# Sequential variants of a minibinder against a pyrin domain-containing protein

The surface covered here is a hydrophobic groove with a loop along one edge, on a pyrin domain-containing protein from the fish *Salarias fasciatus*. The binder is a 92-residue helical minibinder. All structures and outcomes below are computed, read from predicted models and their binding interfaces; none is measured.

Target sequence: MVSKMSSDPEVLLGILDQLLEDDFKRFKFHLSNIGVFEGCRAIPAGQLETLDKPDTARRIHQTYSNHAPELMKLVLEKIGKKHIWDEHTKKAPQPEGKHWKHKLV

Starting design: PPEKYTEEEIEDLNFQLNFYYIQIDDMDEEYLKKFIKSFGKFVKKNFPNLIKLSEKAEKKMEVSEEAMKKALKEVIKEVKKELKKLKKKLSQ

Predicted complex (target, then binder):
């Protein structure tokens, strides 16, 4: 059994730090662009647009609490970066992340 | 009945439904009722074959928070099933 995923802002930030600037912009776009109908809980795009990675990680933690890791996974999948999630969660067949350090920009 | 959906619209809607689904357990009672009503309007307009299921979820407002969450999860799952059918139809 994989233990519960930590929602600590530092863990979230570690994942965001693996994103290139263009991918981080796409991450924020999809994180905020969820309004199909009234009453949806989302972080407004105007609030996210100006946030850097540390502030975004804190906002995700504050907004989504225990579900922050699952929501982050969903957004990472949407932008085609699921491998970053898999590396940090140890749910996929991955070693302790050492092989990713020289493969990422 | 729902209008024609593009593949991109189906993928975007499916993403948004997953996003909502994960958050249901964090919704308090007042927000949950508001969400069920709003989502219900969307379902009734776009997925007429799910109207009865959506109305069943609205009736759970008189029962309990747990009943509302369970029913809402079921409606979302059924909408996702309908989206999967639409996507398969588009690829044919």
């Amino acid at each position: 059994m994989v233990s519960k995923m930590s929602s600590d802002p530092e863990v979230l930030l570690g994942i965001l730090d693996q994103l290139l600037e263009d991918d981080f912009k796409r991450f924020k776009f999809h994180l905020s662009n969820i309004g199909v109908f009234e009453g949806c809980r989302a972080i407004p795009a105007g609030q996210l647009e100006t946030l850097d990675k540390p502030d975004t990680a804190r906002r995700i933690h504050q907004t989504y609490s225990n579900h922050a890791p699952e929501l982050m996974k969903l957004v990472l999948e949407k932008i085609g970066k699921k491998h970053i999630w898999d590396e940090h969660t140890k749910k996929a067949p991955q070693p302790e992340g050492k092989h990713w350090k020289h493969k990422l920009v | 009945p729902p209008e024609k959906y593009t593949e991109e619209e189906i993928e975007d809607l499916n993403f948004q439904l997953n996003f909502y689904y994960i958050q249901i357990d964090d919704m308090d009672e007042e927000y949950l009722k508001k969400f069920i009503k709003s989502f219900g309007k969307f379902v009734k307009k776009n997925f007429p074959n799910l109207i009865k299921l959506s109305e069943k979820a609205e009736k759970k407002m008189e029962v309990s928070e747990e009943a509302m969450k369970k029913a809402l999860k079921e409606v979302i799952k059924e909408v996702k099933k309908e989206l999967k059918k639409l996507k398969k139809k588009l690829s044919q």

Numbering is sequential along each chain. The target's helices contribute His30, Leu31, Tyr64, His67, Glu70, Leu71, Leu74, Val75 and Lys78; its loop contributes Ile34 to Arg41. Binder helix 1 lies over the groove. Its Phe15 and Phe19 fill the greasy part around target Ile34 and Leu74, Ile22 covers Leu71, and Asp26 hydrogen-bonds to His67. Binder helix 2 follows the loop, where Tyr31 and Ser38 hydrogen-bond to the target backbone and Phe35, Phe39 and Phe42 surround target Phe37. This design is the first incumbent, and each variant is compared with the incumbent of its moment.

1. The first variant carries N18L, M27D and F39Y. Binder Asn18, on helix 1, touches target Leu74; Met27, in the loop after that helix, has no steady partner; Phe39, on helix 2, lies against target Phe37. The variant is a far poorer predicted binder, and the incumbent stays. Its model is too uncertain for new contacts to be read. One plausible factor is the negative charge brought in by M27D, but the three mutations cannot be separated.

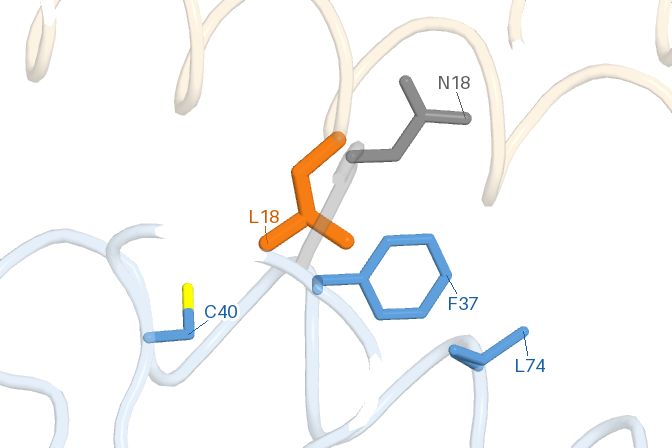
Close-up of N18L beside target residues Phe37, Cys40 and Leu74, with the old side chain in gray, the new one in orange and the target in blue. These views use one predicted model apiece and draw its polar contacts as dashes; the text counts only contacts that most of the models share.

2. The next variant combines I22Q and Q23V, neighbors on helix 1. Ile22 rests on target His67, Glu70 and Leu71, while Gln23 touches Tyr64 and Leu71. The modelled interaction gets much weaker, so the incumbent is retained. No reliable placement emerges for either new side chain. I22Q probably hurts by setting a polar amide where a greasy side chain had covered Leu71, though Q23V may share the blame.

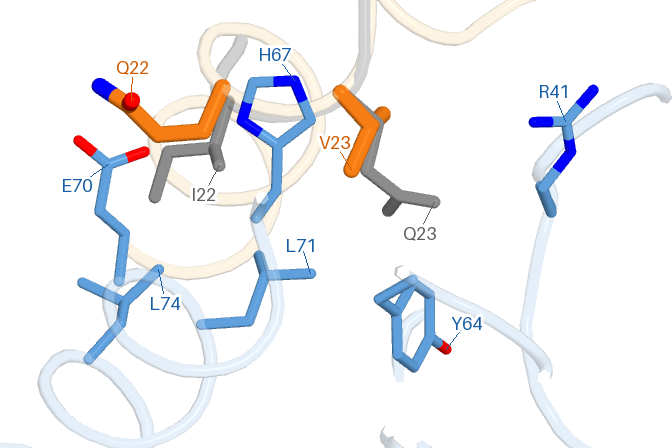
Close-up of I22Q and Q23V, laid onto the earlier design's pose, near target residues Arg41, Tyr64, His67, Glu70, Leu71 and Leu74.

3. Here the mutations are I22Y and D26E. Ile22 has the contacts just described, and Asp26, near the end of helix 1, hydrogen-bonds to target His67. The variant ranks far worse and is not carried forward. The prediction does not settle on a trustworthy pose. Tyr is much larger than Ile and may not fit the same space; D26E keeps the negative charge but lengthens the side chain, and its own effect is unknown.

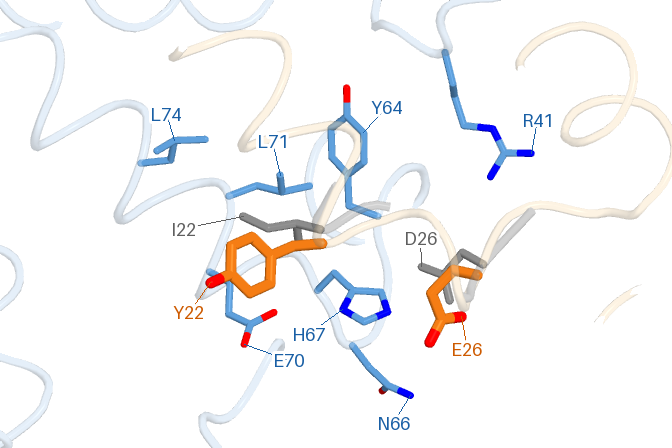
Close-up of I22Y and D26E, laid onto the earlier design's pose, near target residues Arg41, Tyr64, Asn66, His67, Glu70, Leu71 and Leu74.

4. A single mutation, F19Y, changes the center of helix 1. Phe19 sits among target Leu31, Ile34, Tyr64, Leu71 and Leu74. The variant is a poorer predicted binder, and the incumbent holds. The new contacts cannot be read with confidence. Since Tyr differs from Phe only by a hydroxyl, the likely cost is a polar group in mostly hydrophobic surroundings.

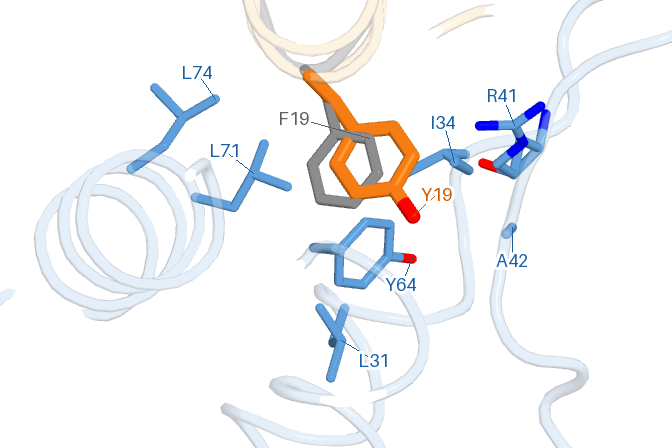
Close-up of F19Y, laid onto the earlier design's pose, near target residues Leu31, Ile34, Arg41, Ala42, Tyr64, Leu71 and Leu74.

5. This variant joins E11F, D26S and Y31L. Glu11, early in helix 1, only grazes target Lys78; Asp26 hydrogen-bonds to His67; Tyr31, at the start of helix 2, hydrogen-bonds to the backbone of Gly39 and Arg41 and also touches Cys40. The predicted binding is worse, and the incumbent remains. The modelled pose is again too doubtful to interpret. Ser lacks the charge of Asp and Leu cannot hydrogen-bond through its side chain, so lost polar contacts are a fair guess, without a verdict on any one mutation.

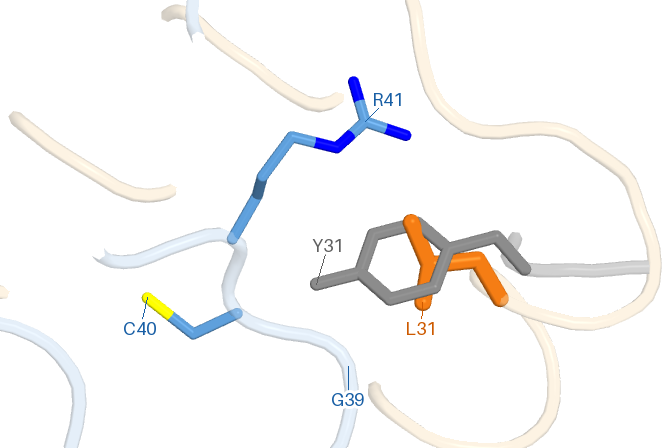
Close-up of Y31L beside target residues Gly39, Cys40 and Arg41.

6. N18A is paired with K77E. Asn18 touches target Leu74, and Lys77, on helix 4, has no steady contact. The variant is a better predicted binder and becomes the incumbent. Ala18 still meets Leu74, and Glu77 touches nothing steadily. Elsewhere, binder Leu13 reaches target Phe37, Tyr20 hydrogen-bonds to that residue's backbone and Lys34 meets Glu38, while Tyr31 loses its bond to Arg41. A small nonpolar residue plausibly suits Leu74 better than an amide, but K77E may also contribute.

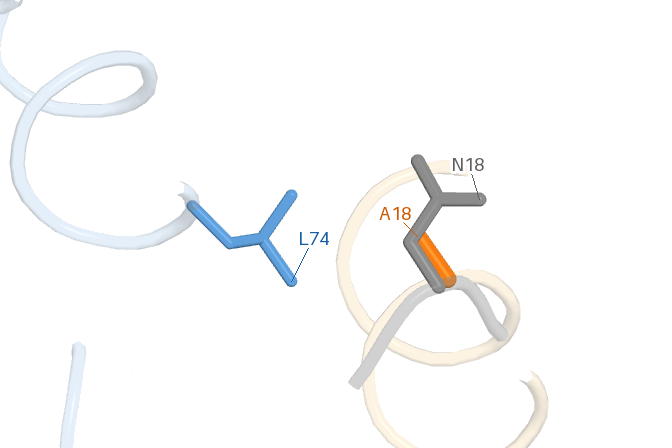
Close-up of N18A beside target residue Leu74.

7. Three mutations come together: Q16Y, Y21W and K80L. Gln16, on helix 1, hydrogen-bonds to the backbone of target Asn33 and Gly35 and lies against Ile34 and Val36. Tyr21, on helix 1, and Lys80, on helix 4, have no steady contact. The variant ranks far worse, leaving the incumbent in place. Its interface is not resolved reliably. Replacing Gln16 with a bulky aromatic probably disturbs its backbone bonds, although the other two mutations could matter as well.

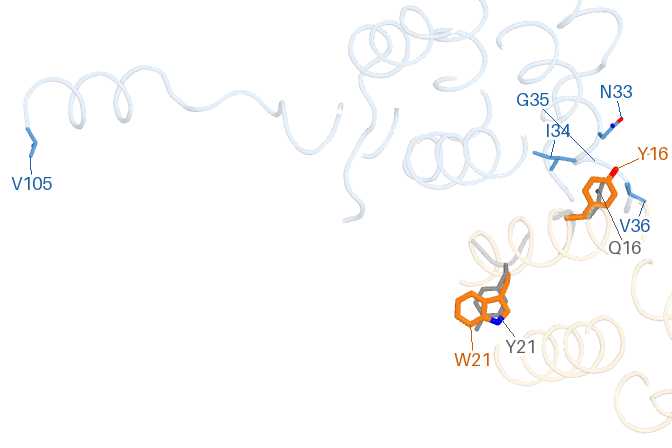
Close-up of Q16Y and Y21W near target residues Asn33, Ile34, Gly35, Val36 and Val105.

8. A18T and F19Y alter adjacent positions on helix 1. Ala18 touches target Leu74; Phe19 contacts Leu31, Ile34, Tyr64, Leu71 and Leu74. The modelled interaction becomes far weaker, and the incumbent is kept. Neither new side chain is placed dependably. Both mutations add a hydroxyl facing a largely greasy surface, which may explain the drop; F19Y alone was already unfavorable, while A18T has not been isolated.

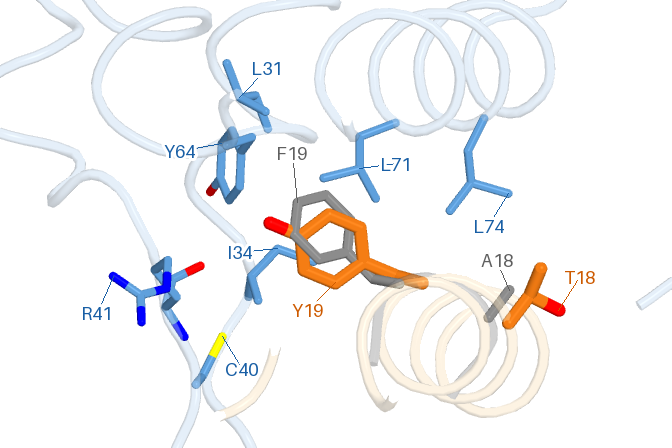
Close-up of F19Y and A18T, laid onto the earlier design's pose, near target residues Leu31, Ile34, Cys40, Arg41, Tyr64, Leu71 and Leu74.

9. F19I is combined with M27S. Phe19 has the broad contacts listed above, and Met27 only brushes target Gly39. The variant ranks better and is carried forward as the incumbent. Ile19 keeps Ile34, Leu71 and Leu74 but gives up Leu31 and Tyr64; Ser27 grazes Arg41, and binder Gln23 loses Leu71. These contacts do not explain the predicted gain, and the two mutations are not separated.

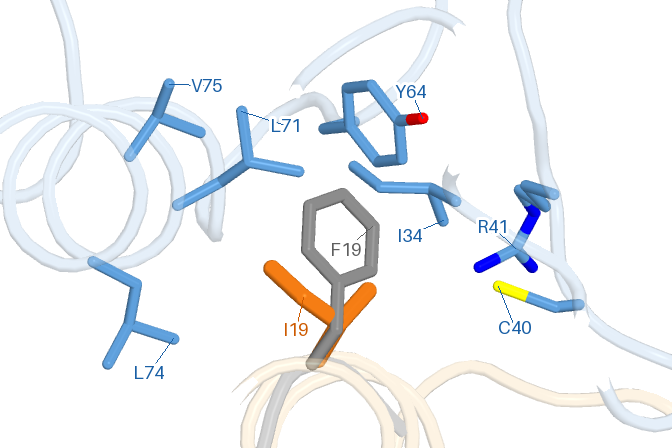
Close-up of F19I beside target residues Ile34, Cys40, Arg41, Tyr64, Leu71, Leu74 and Val75.

10. E11S and S38D are tested together. Glu11 grazes target Lys78; Ser38, on helix 2, touches Phe37 and Glu38 and hydrogen-bonds to the backbone of Glu38. The variant is a poorer predicted binder, and the incumbent stands. Ser11 now hydrogen-bonds to Lys78, and Asp38 retains all the contacts of Ser38. The contact list therefore does not show the cost; an acidic side chain placed beside target Glu38 may be repelled by it.

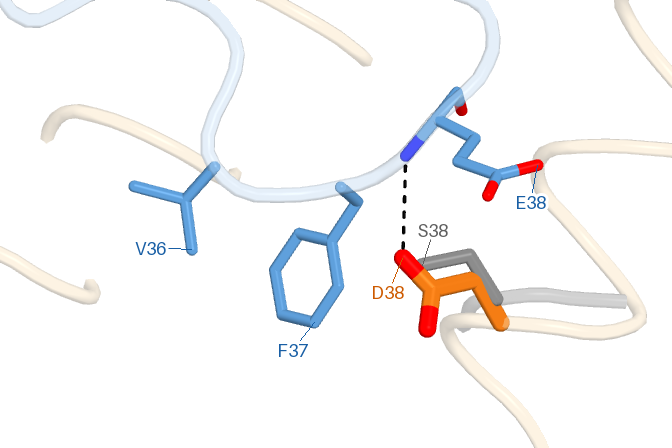
Close-up of S38D beside target residues Val36, Phe37 and Glu38.

11. Y31Q stands alone. In the incumbent, Tyr31 retains only a contact with target Gly39. The predicted binding improves, and this variant becomes the incumbent. Gln31 lightly touches Gly39 and Arg41. Tyr31 had little left to lose, and Gln keeps a polar side chain at this loop, but such slight contacts do not account for the gain.

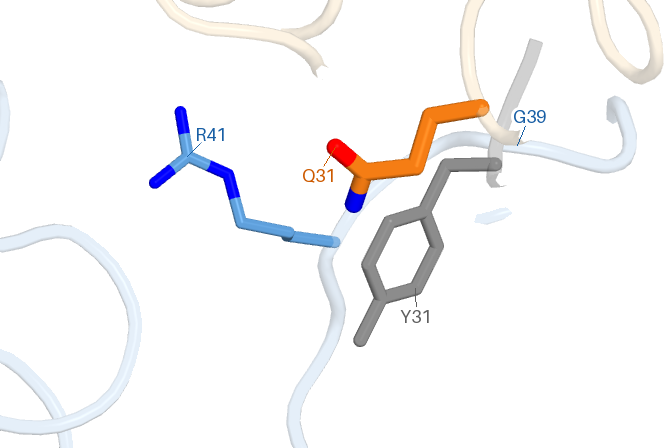
Close-up of Y31Q beside target residues Gly39 and Arg41.

12. F15L and F39L each replace an aromatic ring. Phe15, on helix 1, spans target His30, Ile34, Leu74, Val75 and Lys78; Phe39, on helix 2, meets Phe37. The variant is a far poorer predicted binder and is set aside. The model gives no dependable contacts for either Leu. Leu is greasy but smaller and lacks a ring, so reduced coverage is the probable reason, with the share of each mutation unknown.

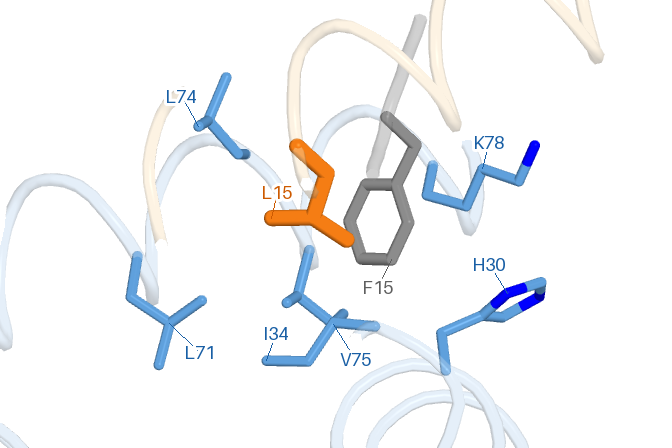
Close-up of F15L beside target residues His30, Ile34, Leu71, Leu74, Val75 and Lys78.

13. This variant has I19F, Y21A and K80F. Ile19 touches target Ile34, Leu71 and Leu74, whereas Tyr21 and Lys80 have no steady contact. The variant ranks better and replaces the incumbent. Phe19 recovers Leu31 and Tyr64 and adds Cys40. Ala21 touches target Trp100, to which its backbone hydrogen-bonds, and Phe80 lies against Trp100, Lys101 and His102. Greater hydrophobic and aromatic contact is the likely source of the gain, shared among three mutations.

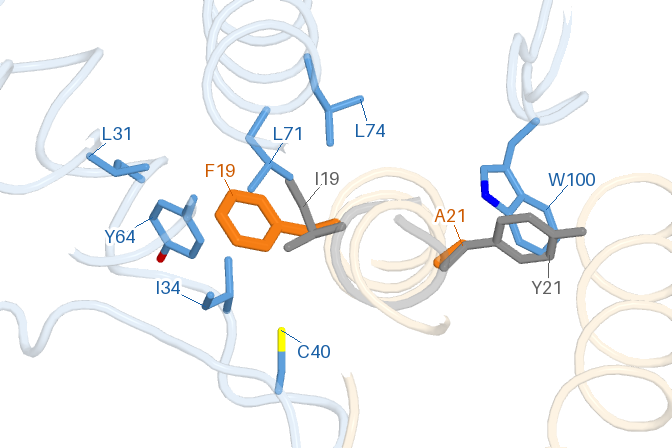
Close-up of I19F and Y21A beside target residues Leu31, Ile34, Cys40, Tyr64, Leu71, Leu74 and Trp100.

14. F15Y and F19M change both large rings of helix 1. Phe15 spans His30 to Lys78 as before, and Phe19 has its full set of greasy partners. The modelled interaction is far weaker, so the incumbent survives. The new pose cannot be trusted in detail. Met lacks an aromatic ring and Tyr adds a hydroxyl; either could disturb the groove, and the pair leaves them unresolved.

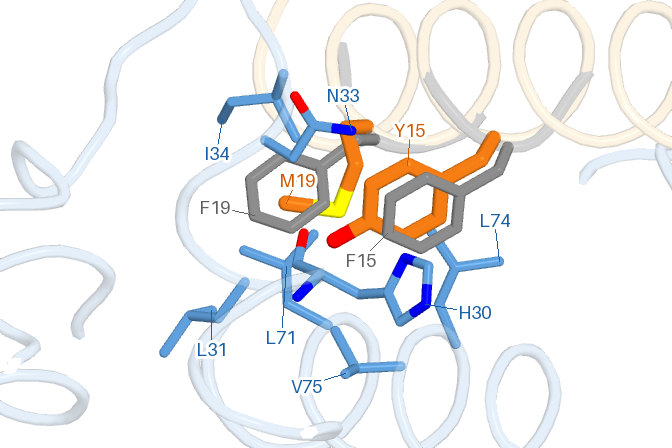
Close-up of F19M and F15Y, laid onto the earlier design's pose, near target residues His30, Leu31, Asn33, Ile34, Leu71, Leu74 and Val75.

15. F19L and F80L exchange two Phe residues for Leu. Phe19 fills the central groove, and Phe80, on helix 4, contacts target Trp100, Lys101 and His102. The variant ranks far worse, and the incumbent is unchanged. Leu19 loses Leu31, Cys40 and Tyr64, Leu80 touches nothing steadily, and Ala21 no longer meets Trp100. A new salt bridge from binder Asp12 to Lys78 does not compensate. The loss of two aromatic rings fits the result, without ranking their importance.

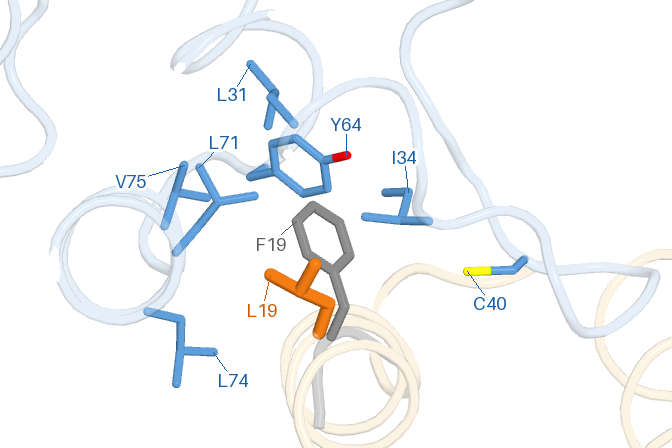
Close-up of F19L beside target residues Leu31, Ile34, Cys40, Tyr64, Leu71, Leu74 and Val75.

16. I22N is a lone mutation. Ile22 touches target His67, Glu70, Leu71 and Leu74, and its backbone hydrogen-bonds to His67. The variant is a far poorer predicted binder, and the incumbent remains. Asn22 keeps the backbone bond but loses every listed side-chain contact. The likely reason is that a polar amide is a poor substitute for Ile against the two leucines.

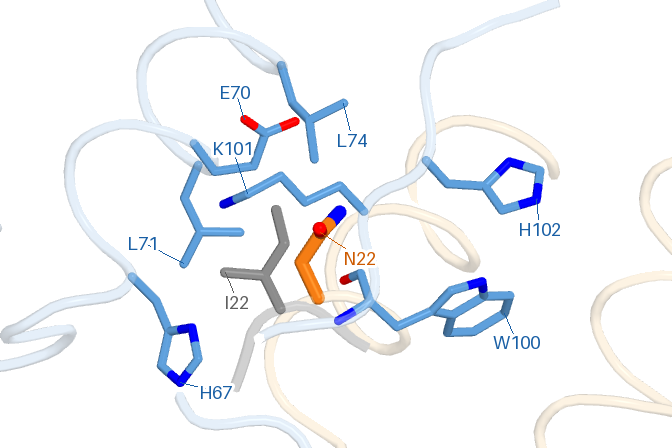
Close-up of I22N near target residues His67, Glu70, Leu71, Leu74, Trp100, Lys101 and His102.

17. The last variant pairs N14K with F19L. Asn14, on helix 1, hydrogen-bonds to the backbone of target His102 and touches Leu104; Phe19 occupies the central groove. The predicted binding is far worse, and the incumbent is not replaced. Lys14 has no steady contact, and Leu19 again loses Leu31, Cys40 and Tyr64. Both losses are plausible causes: a charged side chain in place of Asn14, and a smaller one in place of Phe19.

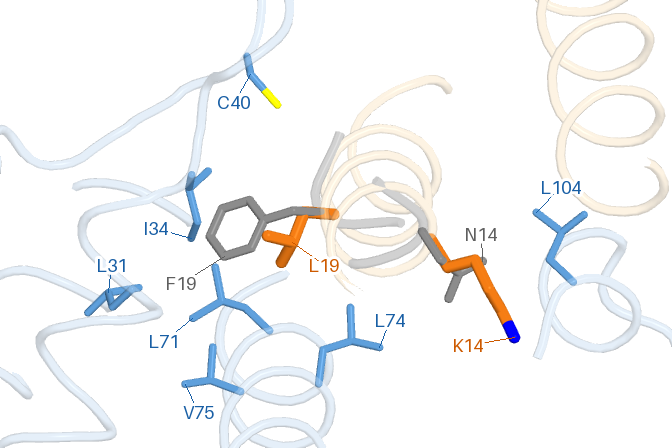
Close-up of F19L and N14K near target residues Leu31, Ile34, Cys40, Leu71, Leu74, Val75 and Leu104.

The overall best is the thirteenth variant, a far better predicted binder than the starting design. It differs from it by N18A, Y21A, M27S, Y31Q, K77E and K80F; position 19 is Phe once more.

Final design: PPEKYTEEEIEDLNFQLAFYAIQIDDSDEEQLKKFIKSFGKFVKKNFPNLIKLSEKAEKKMEVSEEAMKKALKEVIEEVFKELKKLKKKLSQ

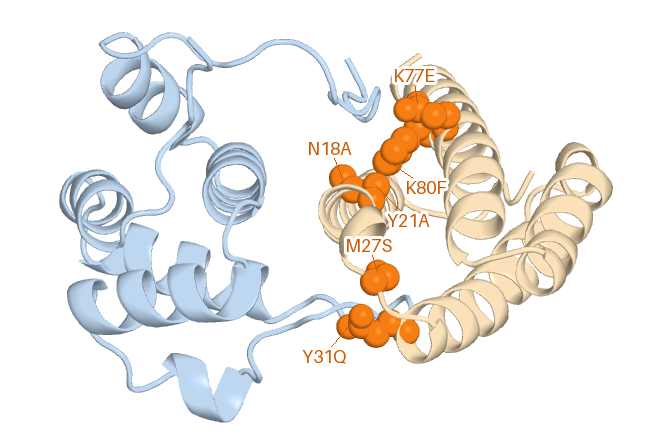
The whole final complex, with the target in pale blue, the binder in pale orange and the side chains that differ from the start as orange spheres.

The predictions favor a binder that fills this target's groove with greasy side chains and meets its loop with polar ones. At position 19, Phe has the widest contacts; Tyr is unfavorable even alone, and Leu and Met fare badly in company, though Ile was once accepted alongside M27S. Phe15 looks similarly valuable, but its replacements were never tested alone. Position 22 wants a nonpolar side chain of Ile's size, with I22N the clearest evidence. Position 18 appears to suit small, nonpolar Ala, again with doubt from accompanying mutations.

Around the target's Trp100 to Leu104, the best design uses Ala21, Phe80 and Asn14. An aromatic at position 80 is favored over Leu or Lys in the combinations tried, and Asn14 seems worth keeping for its backbone bond. Along the loop, Gln16 and Ser38 supply hydrogen bonds to the target backbone, Phe39 covers Phe37, and position 31 accepts Gln. Asp26 is best left in place, since both Glu and Ser appeared only in weaker variants. What to avoid, on these predictions, is polar groups facing the leucines, smaller residues in place of the groove's rings, and added negative charge near target Glu38.